Student: The target is the bacterial transcriptional repressor NrdR-like N-terminal domain-containing protein, with this sequence: MVCIQCGQNTQVFNSRPQKRFNKIWRRRRCTACKSVFTTVESALYDELWLIETHNKRLKPFSRDKLFLSIHSSLGHRKTATADAGALCDTIIKKLVPHVSGGKLKSSDIIKSTEVALNRFDKLASAHYRAHHS

The starting binder is this nanobody: QVQLVESGGGLVQPGGSLRLSCAASGFTIEYYIMSWVRQAPGEGFEWVSSIDIWDYVTDGDSAKGRFTTSRDDAKNTLYLQMSNLQPEDTGVYYCATEKLYTSPRDYDSWGQGTQVTVSS

Modelled complex:
Amino acid sequence: MVCIQCGQNTQVFNSRPQKRFNKIWRRRRCTACKSVFTTVESALYDELWLIETHNKRLKPFSRDKLFLSIHSSLGHRKTATADAGALCDTIIKKLVPHVSGGKLKSSDIIKSTEVALNRFDKLASAHYRAHHS
Amino acid sequence: QVQLVESGGGLVQPGGSLRLSCAASGFTIEYYIMSWVRQAPGEGFEWVSSIDIWDYVTDGDSAKGRFTTSRDDAKNTLYLQMSNLQPEDTGVYYCATEKLYTSPRDYDSWGQGTQVTVSS
């Protein structure tokens, strides 16, 4: 991993697993400019998970699509962008038990998203249900 | 500029089938809830079906068991496969995008429509 400021080599000087979200947080220091920054290692579900539709077609999972679908229900909130980002991590974690052989039903995504929104903001959940029922 | 163009309508006998297409330009349908809406002569608009970004389909009463909604994101095209058509299905069929942050079936962009006529 190269420095995000100057492009020279960096060294990891601290690592913390975040088991709740299956991530590893690393603190890095540039050997040249001495900048300190954090990197996160996580799975790329976009390349691994396939969504099974009702007619048995497979489409790739996309975190960006999940973000957009969540964000569309948060329009009443000033913090909608940050909220959608955090909710994506929560929903992806909740989707893991529903994955079988790398496949995931679209109905499971809808249900998991609705549950996460309901616990976060009941108006957002109502908006989401209205567009998916 | 956002544009939706419906095609595939025509005259068909009762019990027949048609496949409607909706070609989109100026935006990517992959990221939107897309809907089919119809209007019979002298009637208001009736929601037919919707498909979300995960291809989860929600059908109106008129569509259940007879119509299949799908999309091809690579071709930026929405489809409605209609079967067992009846005279009551006669009307102009539109594709539409739903407005965000509002009630469902509140549509932002519409096509020009394609005529479906079911008559012997």
């Amino acid at each position: 991993m190269v420095c995000i400021q100057c492009g020279q080599n960096t060294q990891v000087f601290n690592s913390r697993p975040q088991k709740r979200f299956n991530k590893i947080w690393r603190r890095r220091r540039c050997t040249a400019c001495k900048s300190v920054f954090t990197t996160v290692e996580s799975a790329l579900y976009d390349e691994l998970w396939l969504i099974e539709t009702h007619n048995k077609r497979l489409k790739p999972f996309s975190r960006d699509k999940l973000f957009l679908s969540i964000h569309s229900s948060l329009g009443h909130r000033k913090t909608a962008t940050a909220d959608a980002g955090a909710l994506c991590d929560t929903i992806i974690k909740k989707l893991v038990p529903h994955v079988s052989g790398g496949k995931l039903k679209s109905s499971d995504i809808i249900k998991s998203t609705e549950v996460a929104l309901n616990r976060f903001d009941k108006l957002a959940s109502a908006h989401y249900r209205a567009h998916h029922s | 500029q956002v544009q939706l163009v419906e095609s595939g309508g025509g005259l068909v006998q009762p019990g027949g089938s048609l496949r409607l297409s909706c070609a989109a330009s100026g935006f990517t349908i992959e990221y939107y809830i897309m809907s089919w809406v119809r209007q019979a002569p002298g009637e208001g608009f009736e929601w037919v079906s919707s498909i979300d970004i995960w291809d989860y389909v929600t059908d109106g009463d008129s569509a259940k068991g007879r119509f299949t909604t799908s999309r091809d994101d690579a071709k930026n095209t929405l489809y409605l496969q209609m079967s067992n058509l009846q005279p009551e299905d006669t009307g102009v069929y539109y594709c539409a995008t739903e407005k965000l942050y509002t009630s469902p079936r509140d549509y932002d962009s519409w096509g020009q429509g394609t005529q479906v006529t079911v008559s012997s």

Numbering each chain sequentially, rather than by an antibody scheme, where do they meet?

Tutor: The structures and the changes in binding are all predictions, not measurements. The site spans target helices, strands and the C-terminal tail. In the binder's CDR2, W54 lies against target I51, F61, K65, L66 and I109. Binder E30 forms a salt bridge with target K65, as binder D55 and D73 do with target K59. CDR3 reaches target S72 and H131.

Student: What does R105L do in CDR3?

Tutor: It is predicted to impair binding. The arginine only grazes target A130 and S133, and the leucine variant cannot be placed reliably. Such light contacts don't explain the loss.

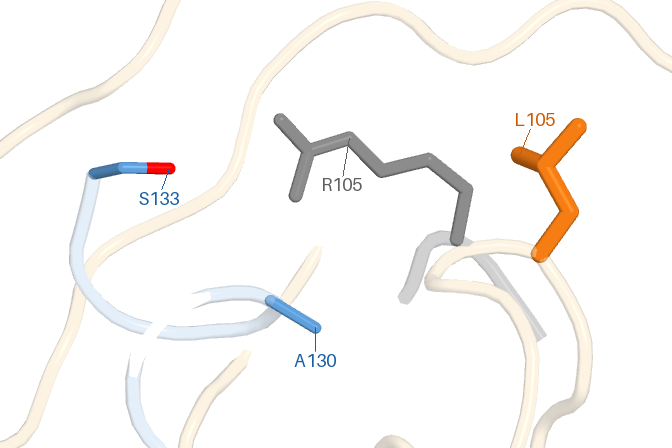
R105L beside target A130 and S133, with the old side chain gray, the new one orange and target residues blue. Here and below, any dashes link polar atoms that lie close in one sampled model; the text counts only contacts that most of the models share.

Student: And E30L, in CDR1?

Tutor: That is expected to reduce affinity. The glutamate rests against target K65 and pairs with its charge. The variant has no dependable pose, but leucine cannot form that salt bridge, which is a likely cause.

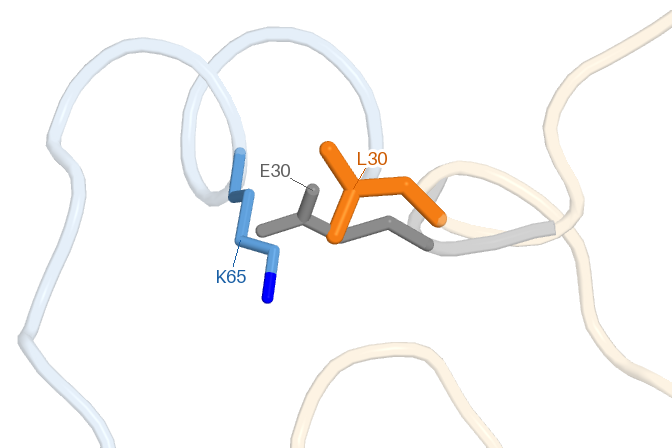
E30L beside target K65.

Student: What about Y56R+S103N+R105G?

Tutor: Together they are predicted to impair binding. Binder Y56, in CDR2, lies against target S107 and I110, while binder S103 and R105 merely brush the target's C-terminal end. Trading an aromatic ring for a charge beside a hydrophobic residue may be costly, but the new placement is uncertain and no edit can be singled out.

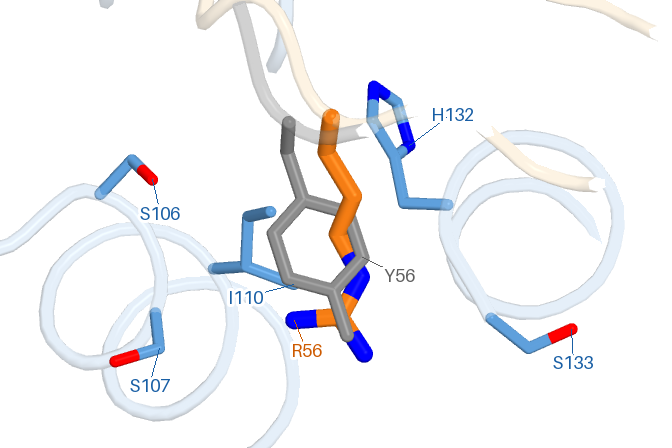
Y56R with target S106, S107, I110, H132 and S133.

Student: How does R105H fare?

Tutor: It is expected to reduce affinity, and no convincing complex emerges. Like leucine, histidine is shorter than arginine and is usually uncharged. Reach or charge may therefore matter near target A130 and S133, although the original contact is faint.

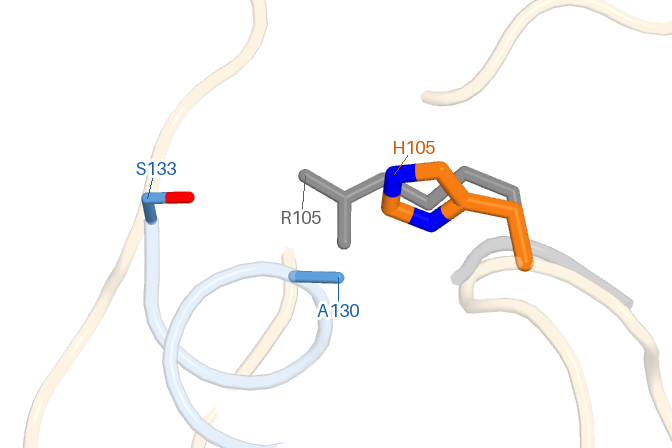
R105H near target A130 and S133.

Student: What happens with T58L, in CDR2?

Tutor: This edit is predicted to impair binding. Threonine sits against S133, the target's last residue. A larger side chain without a hydroxyl may suit that polar end poorly, though the leucine's position is unresolved.

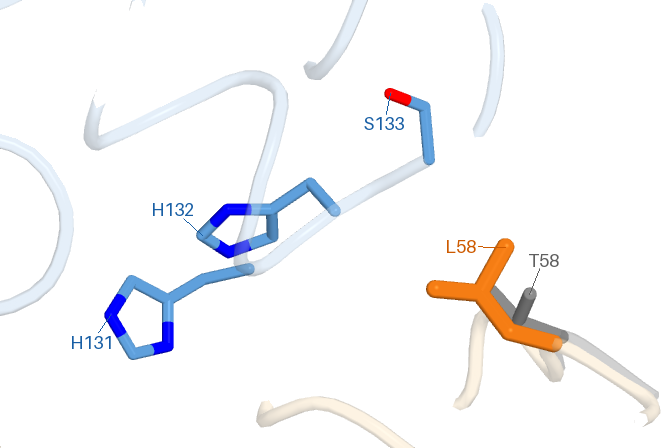
T58L with target H131, H132 and S133.

Student: And L100I, in CDR3?

Tutor: Predicted binding is about the same. Leucine skims target S72, and isoleucine settles more closely against it, with no evident benefit. The starting sequence remains the working design.

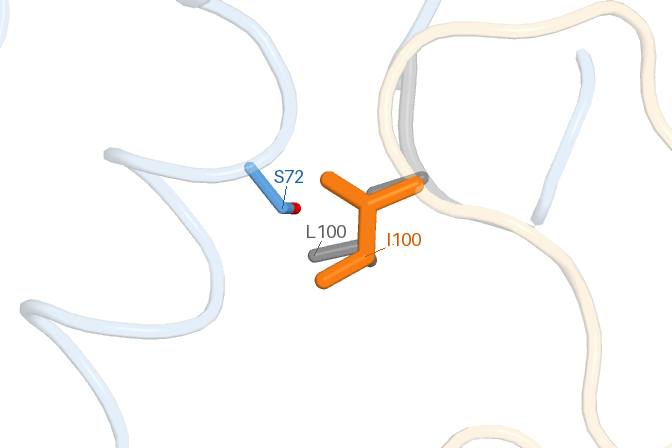
L100I beside target S72.

Student: What if that position takes a charge, with L100D?

Tutor: Affinity is expected to change little. Aspartate lightly touches target S72 and H131. Nearby, binder Y101 gains contact with target H131 and leaves G75, while binder T102 meets target H127 but loses its backbone hydrogen bond to H131. These shifts may cancel out, and the edit is not kept.

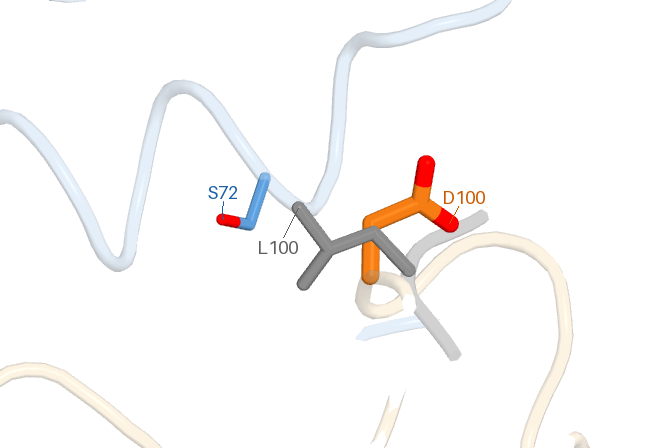
L100D beside target S72.

Student: How about I33V+D52V+T102N, an edit in each CDR?

Tutor: The combination is predicted to impair binding. In the working design, I33 rests on target H131, the binder's T102 backbone bonds to that same histidine, and binder D52 hydrogen-bonds to target H132. Valine's side chain cannot replace that last bond, but without a trustworthy pose or separate edits, the cause stays open.

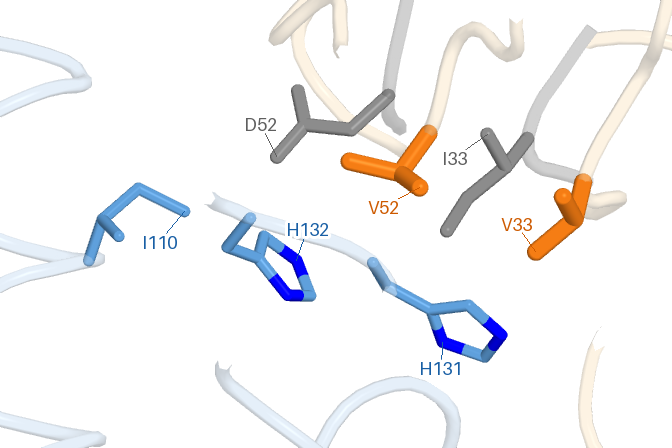
D52V and I33V with target I110, H131 and H132.

Student: What does T102S do?

Tutor: It is predicted to improve binding, and this variant becomes the working design. The residue's backbone keeps its hydrogen bond to target H131 and adds one to H127. In CDR2, I53 and D55 gain backbone hydrogen bonds to target K59 and H54, respectively. Removing threonine's methyl branch may let CDR3 fit better against the target helix.

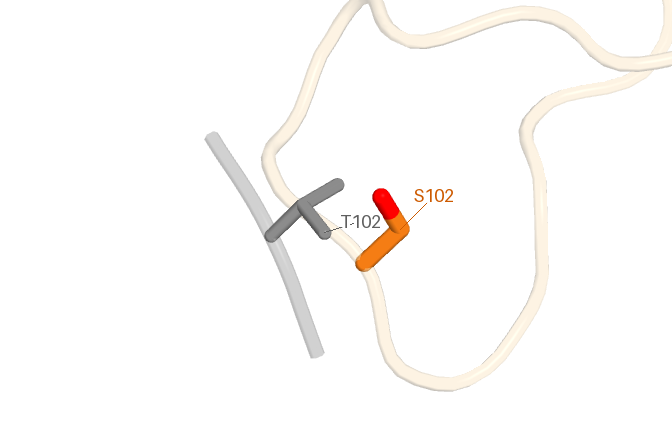
T102S, with no target residue near enough to be drawn.

Student: And Y31Q+W54D+Y101H?

Tutor: That is expected to reduce affinity sharply, and the variant has no reliable placement. Binder Y31 normally covers target K65 and L68, binder W54 occupies the largely hydrophobic patch around target F61, and binder Y101 meets target H71, S72 and G75. Putting a small, charged aspartate on that patch looks especially unfavorable, but the edits are not separated.

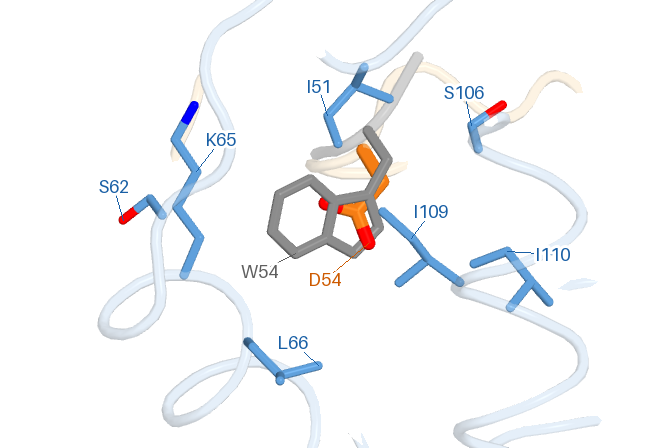
W54D, laid onto the earlier design's pose, with target I51, S62, K65, L66, S106, I109 and I110.

Student: What comes of S102G?

Tutor: Predicted binding holds roughly level, so serine stays. Glycine preserves the backbone hydrogen bonds to target H127 and H131, though binder D55 and V57 lose touch with target H54. This suggests that smallness matters more here than serine's hydroxyl.

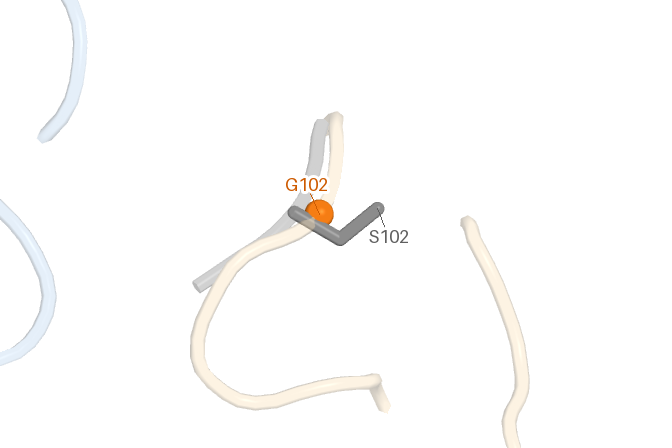
S102G, with no target residue close enough to show.

Student: And next door, S103I?

Tutor: It is predicted to impair binding. Isoleucine, like serine, only brushes target H131, so the added hydrophobic bulk finds no real packing. Binder I53 also loses its backbone hydrogen bond to target K59, though the contacts offer no firm explanation.

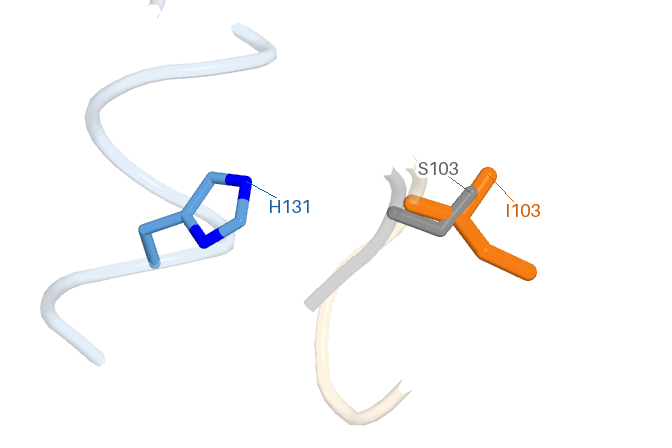
S103I near target H131.

Student: How does I33T+S102G+P104G compare?

Tutor: Expected affinity is essentially unchanged, and the edits are not carried forward. Binder residue 33 loses steady contact with target H131, and binder G102 keeps its backbone bond to H131 but not H127. Binder G104 only skims target A130 and H131, where proline sat snugly, and CDR2 contacts with target H54 disappear. These contacts seem dispensable here, or something unseen offsets their loss.

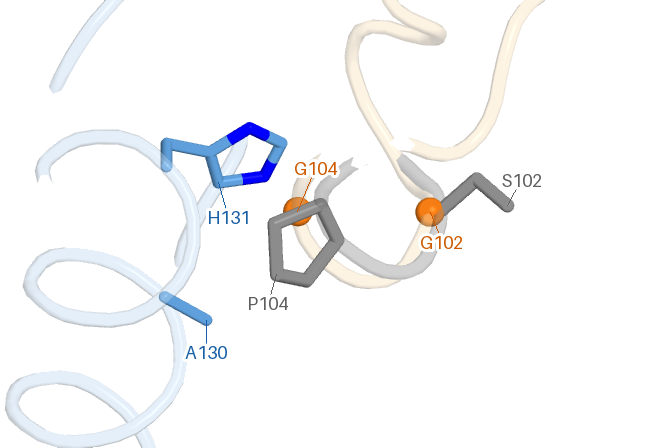
S102G and P104G with target A130 and H131.

Student: What about E98Q, in CDR3?

Tutor: It is predicted to leave binding about where it is, so the working design stands. Glutamate hydrogen-bonds to target H131, whereas neutral glutamine hardly reaches it. Binder Y101 also gives up its bond to target H71 and its packing on S72, and binder I53 its bond to target K59. Why this costs so little is unclear.

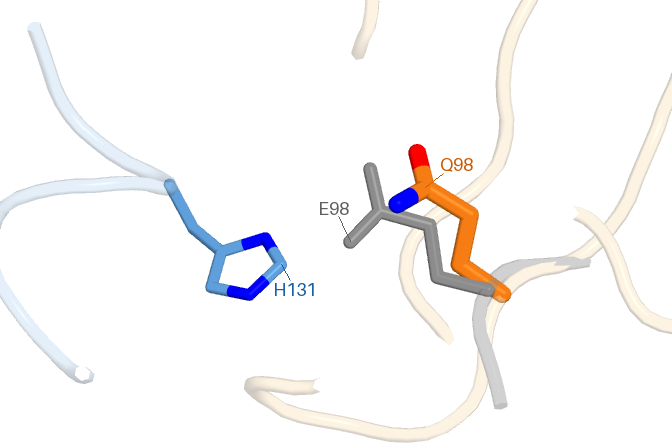
E98Q beside target H131.

Student: And E98Q+L100R+S103I?

Tutor: This set is expected to enhance affinity greatly, and all three edits enter the working design. Binder I103 now lies against target H127 and A130, a ring and a methyl group that suit a nonpolar side chain. Binder R100 grazes target S72, G75 and H131, where leucine had no stable contact, and binder Q98 again lacks the bond to H131.

Elsewhere, binder I53 gains target L68, binder Y56 gains target H132, and binder T58 bonds to the backbone of target H131. In exchange, binder I33 and D52 lose their packing on those histidines, and I53 its bond to target K59.

On their own, E98Q is neutral and S103I unfavorable, while L100R has no variant to itself. Arginine may help the loop settle so that isoleucine can pack, but the credit belongs to the combination.

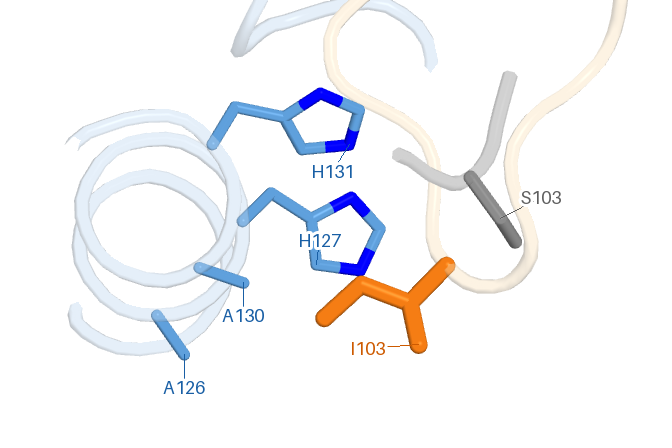
S103I with target A126, H127, A130 and H131.

Student: What does S102D do from there?

Tutor: It is predicted to impair binding severely. Aspartate leans on target H127, but the backbone hydrogen bond to H131 is gone. The newly gained contacts of binder I53, Y56 and T58 vanish too, while older ones return at binder I33, D52 and Y56. A larger, charged residue probably disturbs a fit that favors serine or glycine.

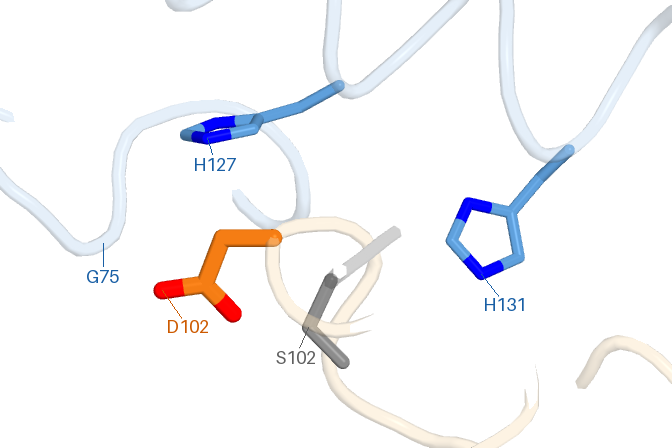
S102D with target G75, H127 and H131.

Student: How about Y56I+S102N+I103D?

Tutor: These edits are expected to reduce affinity greatly, leaving no credible pose. They remove the binder's aromatic ring from target I110 and H132, enlarge the residue whose backbone bonds to target H131, and put a charge where isoleucine met target H127 and A130. Any of them could contribute.

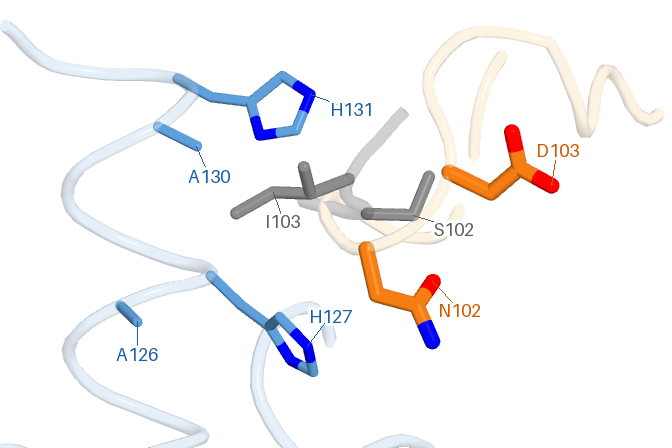
S102N and I103D with target A126, H127, A130 and H131.

Student: And D52E, in CDR2?

Tutor: It is predicted to impair binding strongly. Glutamate keeps the hydrogen bond to target H132 and even adds packing there. However, binder W54 loses contact with target F61, and binder Y101 loses its hydrogen bond to target H132. With the charge unchanged, the extra methylene may be pushing those aromatic residues out of place.

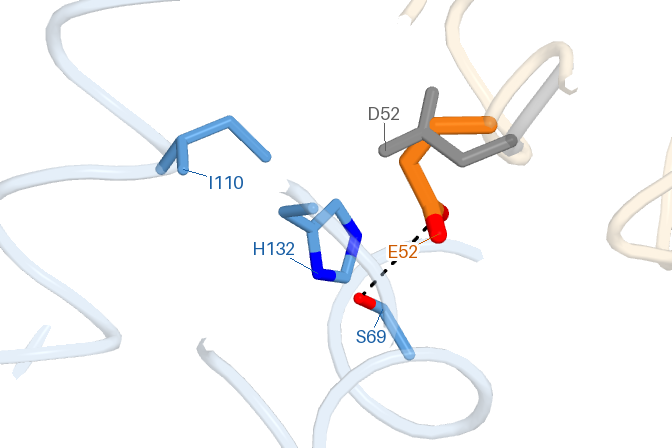
D52E with target S69, I110 and H132.

Student: Which design comes out best overall?

Tutor: The one carrying E98Q+L100R+T102S+S103I, which together are predicted to improve binding greatly over the start. Its interface is modelled with moderate confidence, and its sequence is: QVQLVESGGGLVQPGGSLRLSCAASGFTIEYYIMSWVRQAPGEGFEWVSSIDIWDYVTDGDSAKGRFTTSRDDAKNTLYLQMSNLQPEDTGVYYCATQKRYSIPRDYDSWGQGTQVTVSS

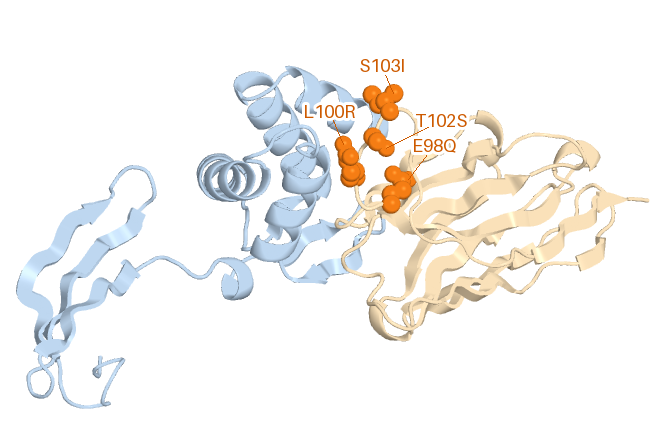
The whole final complex, with the target pale blue, the binder pale orange and side chains that differ from the start as orange spheres.

Student: So what does this target want from a binder?

Tutor: The predictions favor aromatic packing with acidic partners for the target's lysines. Binder W54 covers the hydrophobic patch around target F61, binder Y31 lies on target K65 and L68, and binder Y56 on target I110 and H132. Binder Y101 nestles among target S72, H127, Y128, H131 and H132. The case for each ring rests on contacts and combined edits. Binder E30 pairs with target K65, and binder D55 and D73 with target K59.

Toward the target's C-terminal end, they favor a binder with a short aspartate at 52, threonine at 58, a small unbranched residue at 102 and arginine at 105. Isoleucine at 103 is favored alongside Q98 and R100, but not alone. They argue against stripping the binder's aromatics, making position 30 hydrophobic, lengthening 52 or 58, replacing R105, or putting aspartate at 102.